The target is thioredoxin from an unclassified Streptomyces.

Target sequence: MSTVRAITDDDFEEAVRSADRPVLVDFWAPWCGPCRAMGPILDAMAQAHEGRIDIVKVNLDESPQAAQRHGVSSIPALLLFSRGEVVTTLVGARPRTMIESAIADYL

Starting minibinder sequence: GRSPEEEMEELQNFFIRLYLEIAARRKLRSRAQVEALKAILAQIRELFQRYEEFVREVGEENVDDEIVRERISRIRRALRRLARLARRQ

Predicted starting complex, target first:
Amino acid sequence: MSTVRAITDDDFEEAVRSADRPVLVDFWAPWCGPCRAMGPILDAMAQAHEGRIDIVKVNLDESPQAAQRHGVSSIPALLLFSRGEVVTTLVGARPRTMIESAIADYL
Amino acid sequence: GRSPEEEMEELQNFFIRLYLEIAARRKLRSRAQVEALKAILAQIRELFQRYEEFVREVGEENVDDEIVRERISRIRRALRRLARLARRQ
């Protein structure tokens, strides 16, 4: 069962600044083939790391402002927020082990 | 030349940049201008989706090189048209 929540520009700041734990944000779009491949990976990670990290997704077609604010110019992109600040950025589709390795200090 | 995969990646990045620039300037445009741009944006999204579906259905090793190049060319032309319209407004 998936715990990856869709957020928009309207609730982005609350989702990343008010969170009690790190927030991994997936910037994606429906027309981006590699982006769709990330969905199952992030769903599995959300289940495996429940309670340690929040994983959310932002559809670029609906919510461009967060991407603009954080300099996202290529998708898929994963940005890890800790206490409201970006602490890790991964650009391009990645296997689960690479994603987990990149964010290991925050799990 | 570049492979079709490399070309598609470059075109996707170009589209993202144009889309974000258009979105950033949305308040500077009339409603009619925004709707015209939305129509072209929708067309480009569909072209990307159809390309992905085509490659997935036939498998990368089975695609006709000429068909792939024609589809990529169509996407590039649509993006150039979007860029011109976004600049004029």

All structures and binding effects described here were predicted by computer, and none was measured in a lab.

The first design changed A to G at position 23, in the binder's first helix, where the alanine rested against the target's P64. It was a poorer predicted binder than the start. Glycine only grazed the target's Q68, although binder N13 gained contact with target S74. Losing the methyl group probably cost both a small hydrophobic contact and some helix stability.

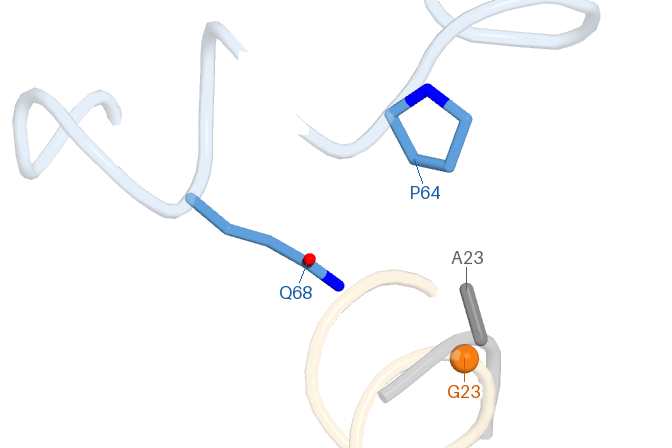
A to G at position 23 near target P64 and Q68, with the old side chain in gray, the new one in orange and target residues in blue. Each close-up shows one of several predicted models, with close polar atoms joined by dashes; the text counts only contacts that most of the models share.

Also in helix 1, I to Q at position 16 replaced a side chain nestled among the target's W31, L60, S73, S74 and I75. Predicted binding was much weaker, and the complex could not be modelled with confidence. A polar amide is probably a poor filling for this largely hydrophobic site.

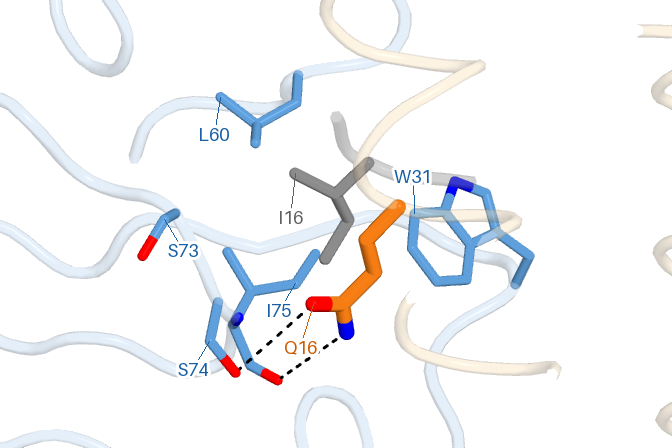
I to Q at position 16, with target W31, L60, S73, S74 and I75.

In helix 2, the binder's R45 lay against target W31 and formed a salt bridge with target D61. Mutating R to E at position 45 was predicted to be strongly deleterious. No reliable binding mode emerged, plausibly because the mutation put one negative charge beside another.

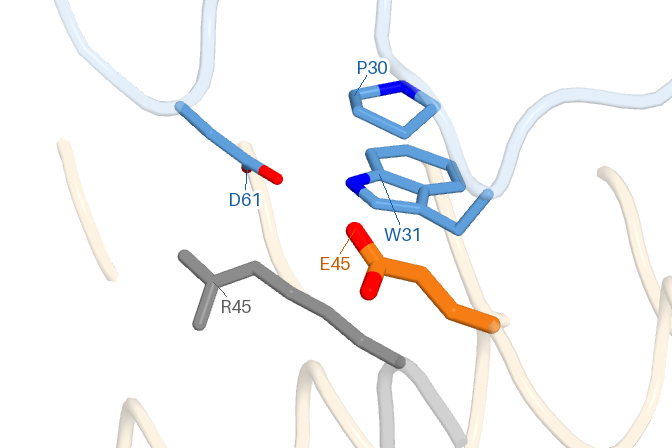
R to E at position 45, overlaid on the earlier design's pose, with target P30, W31 and D61.

Further along that helix, E to V at position 52 removed a glutamate that touched the target's G33. This design was a poorer predicted binder. Valine still touched G33, so the cost may have come from losing a negative charge near target R36, or from valine's low helix propensity.

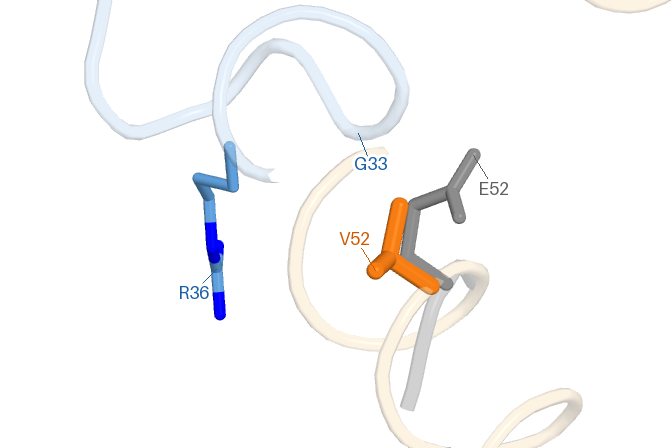
E to V at position 52, with target G33 and R36.

The next design tried F to L at position 48, where the helix 2 phenylalanine packed against target W31. Predicted binding fell sharply, and the binder's placement became uncertain. Leucine is also hydrophobic, which suggests that the size or flat face of the ring mattered.

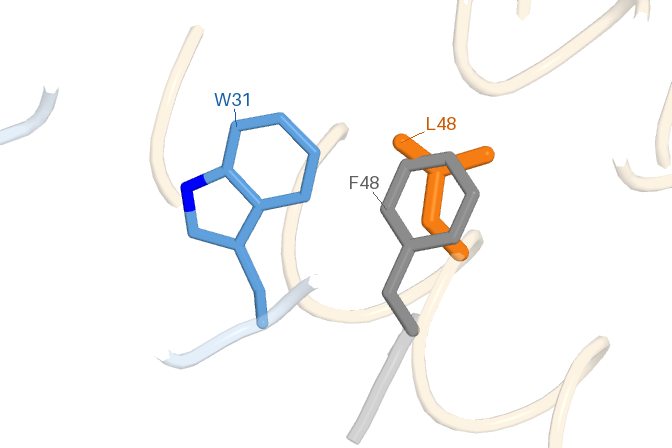
F to L at position 48, with target W31.

Helix 1 also set a phenylalanine against the target's W31, and F to D at position 15 replaced it. The result was a far poorer predicted binder, with no dependable model of the complex. A short, charged side chain would probably leave the tryptophan poorly covered.

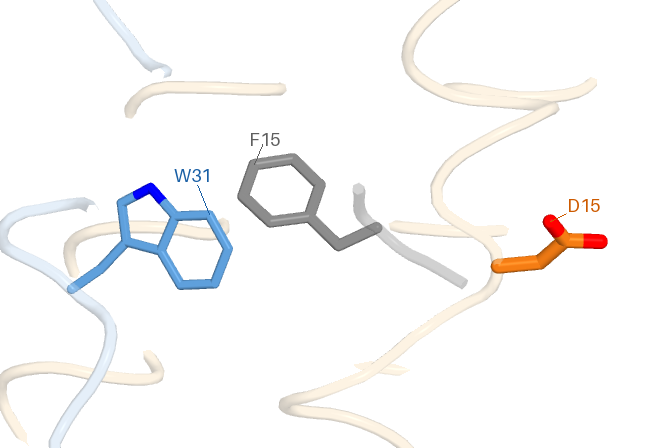
F to D at position 15, overlaid on the earlier design's pose, with target W31.

With the starting sequence still the running best, Y to Q at position 19 was tested. This helix 1 tyrosine hydrogen-bonded to the backbone of target L60 and D61 and packed against both, as well as P64. The mutation was predicted to be beneficial and was carried forward. Glutamine kept only the packing on L60, and binder L20 lost its backbone hydrogen bond to target Q68. The contacts don't explain the gain, though a slimmer side chain may have fitted more comfortably.

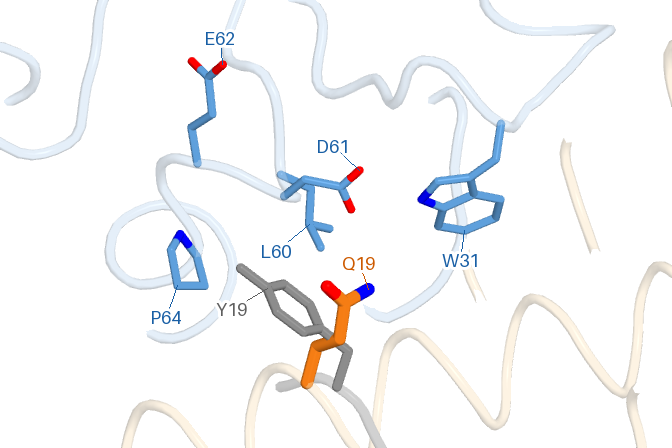
Y to Q at position 19, with target W31, L60, D61, E62 and P64.

On that new running best, F to I at position 15 again replaced the helix 1 ring lying against target W31. Predicted binding was much weaker, and no convincing complex was found. Since aspartate and isoleucine both fared badly, the position seemed to need aromatic bulk rather than hydrophobicity alone.

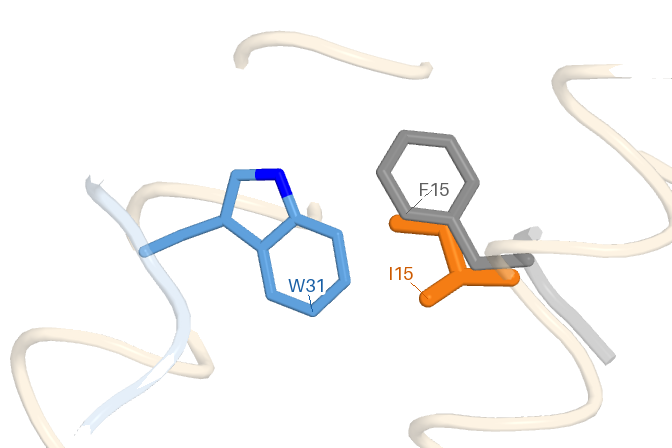
F to I at position 15, with target W31.

The glutamine leaning on target L60 was changed next, Q to R at position 19. This was predicted to be highly deleterious, even though arginine formed a salt bridge with target D61 and a hydrogen bond to its backbone. The L60 contact was gone, and the long cation may have competed with binder R45, which already paired with D61.

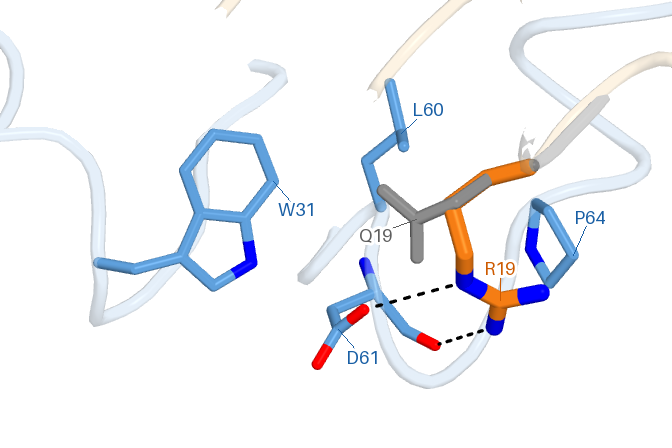
Q to R at position 19, with target W31, L60, D61 and P64.

In the running best, binder E52 touched target G33 and also formed a salt bridge with target R36. Mutating E to R at position 52 gave a much poorer predicted binder. The new arginine sat close to R36, and binder I16 lost contact with target L60. Repulsion replacing attraction would explain why this cost more than the neutral valine had.

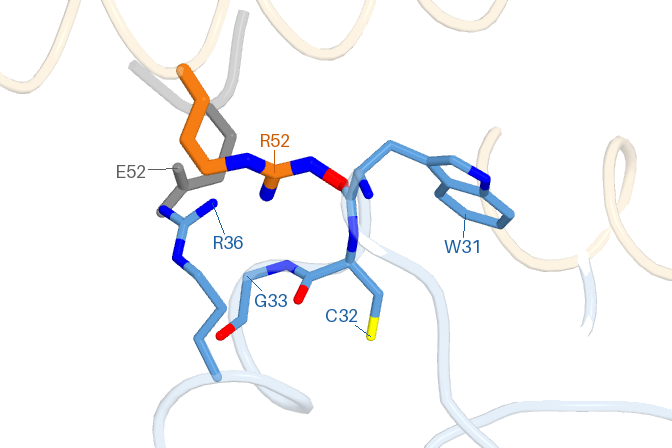
E to R at position 52, with target W31, C32, G33 and R36.

Over in helix 3, A to L at position 78 changed a residue with no consistent target contact. Predicted binding was stronger, so this design became the running best. Leucine made no consistent contact either, but the interface shifted. Binder Q19 gained a hydrogen bond to target D61, binder R45 gained one to the D61 backbone, and binder L20 reached target A67, while binder N13 lost its hydrogen bond to target S74. The effect was presumably indirect, perhaps through the packing of the binder's own helices.

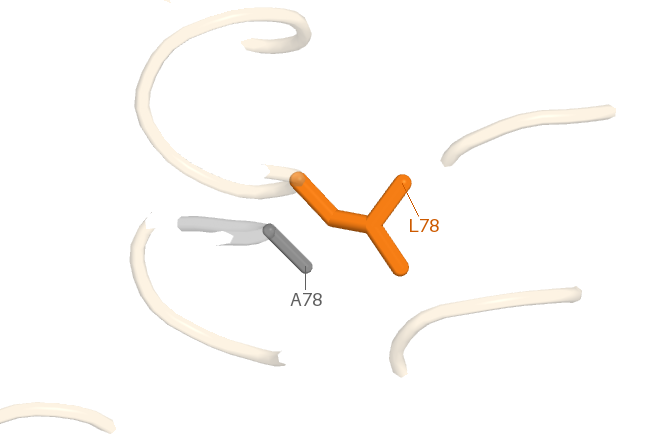
A to L at position 78, with no target residue near enough to draw.

Back in helix 1, I to R at position 16 replaced the isoleucine that now contacted target W31, S73, S74 and I75. The design was a far poorer predicted binder and had no trustworthy docked structure. As with glutamine, the likely problem was a polar group forced into a site suited to a compact hydrophobe.

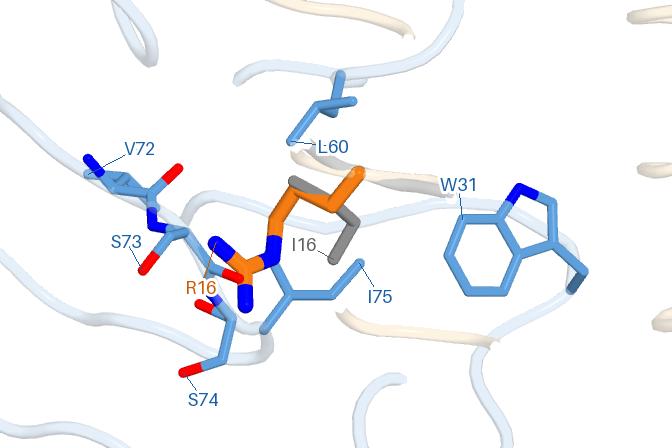
I to R at position 16, overlaid on the earlier design's pose, with target W31, L60, V72, S73, S74 and I75.

Another design made Q to H at position 19, where glutamine now both touched target L60 and hydrogen-bonded to target D61. Predicted binding weakened. Histidine hydrogen-bonded to the L60 backbone and packed against L60 and P64, much as tyrosine had. Binder L20 picked up contact with L60, but binder R45 lost its hydrogen bond to the D61 backbone. The site seemed to prefer a modest, neutral amide to either a ring or a long cation.

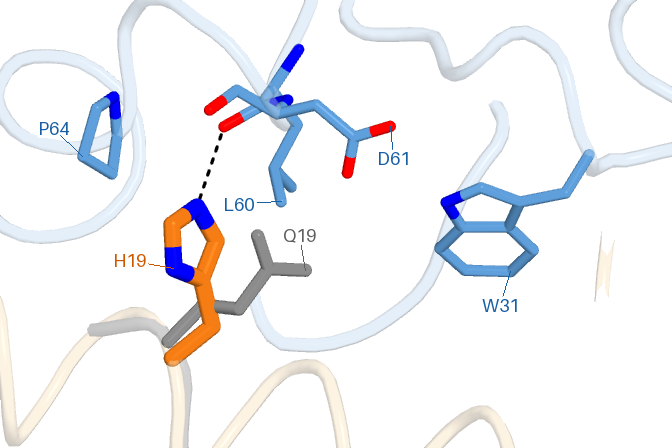
Q to H at position 19, with target W31, L60, D61 and P64.

One residue along, L to G at position 20 removed a leucine that sat against the target's A67 and Q68. This was a better predicted binder and took over as the running best. Glycine merely brushed target P64 and Q68, and binder Q19 lost its packing on target L60. However, binder Q49 now packed against target W31 and hydrogen-bonded to its backbone. Removing bulk on one side may have let the binder settle closer to the tryptophan.

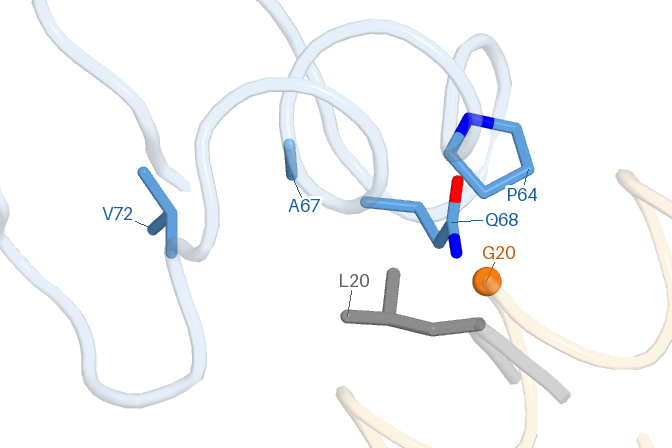
L to G at position 20, with target P64, A67, Q68 and V72.

Earlier in helix 1, Q to E at position 12 altered another side chain touching target W31. The mutation was predicted to be deleterious. Glutamate kept that contact, but binder Q49 lost its hydrogen bond to the W31 backbone. As the two side chains are nearly the same shape, the added charge was the likely cause.

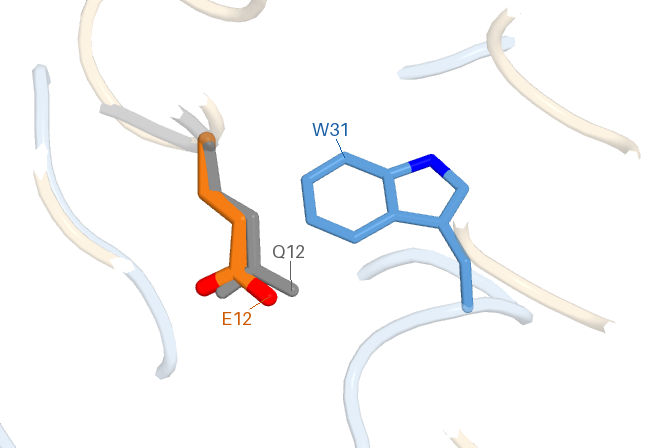
Q to E at position 12, with target W31.

In helix 2, Q to R at position 49 replaced the glutamine that packed against target W31 and bonded to its backbone. It was predicted to be roughly neutral, and the running best kept its glutamine. Arginine hardly reached W31, so those contacts were apparently dispensable or were offset in some way.

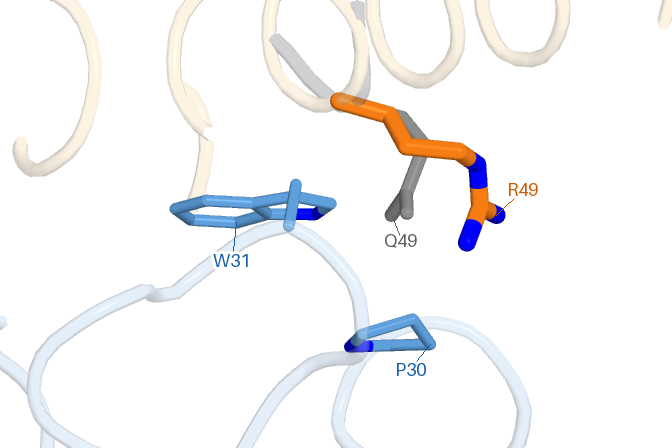
Q to R at position 49, with target P30 and W31.

The best design overall combined Y to Q at position 19, L to G at position 20 and A to L at position 78. It was a far better predicted binder than the start, with a confidently modelled interface.

Final sequence: GRSPEEEMEELQNFFIRLQGEIAARRKLRSRAQVEALKAILAQIRELFQRYEEFVREVGEENVDDEIVRERISRIRRLLRRLARLARRQ

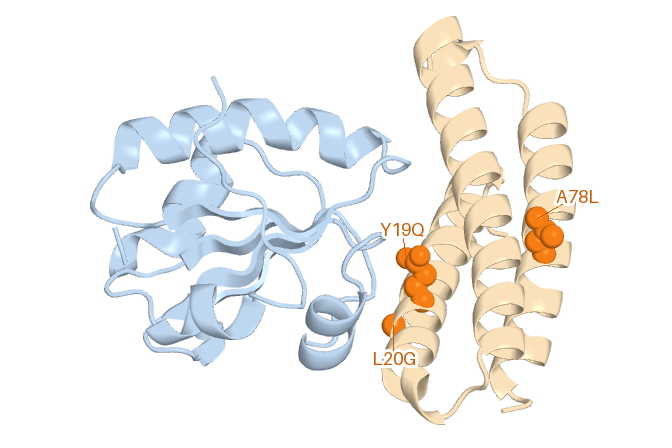
The whole final complex, with the target in pale blue, the binder in pale orange and side chains that differ from the start as orange spheres.

For this target, the predictions favor surrounding its W31 with aromatic rings at binder positions 15 and 48, a compact hydrophobe at 16 and a neutral glutamine at 12. They also favor matched charges, with binder R45 facing target D61 and binder E52 facing target R36. Along the target's surface from L60 to Q68, they prefer glutamine at binder position 19, glycine over leucine at 20 and alanine over glycine at 23. Position 49 accepted glutamine or arginine, and leucine at 78 helped from outside the interface.

The changes the predictions disfavor are polar residues at 16, non-aromatic ones at 15 or 48, a negative charge at 12, rings or arginine at 19, and above all at the charge pairs, any reversal at 45 or 52.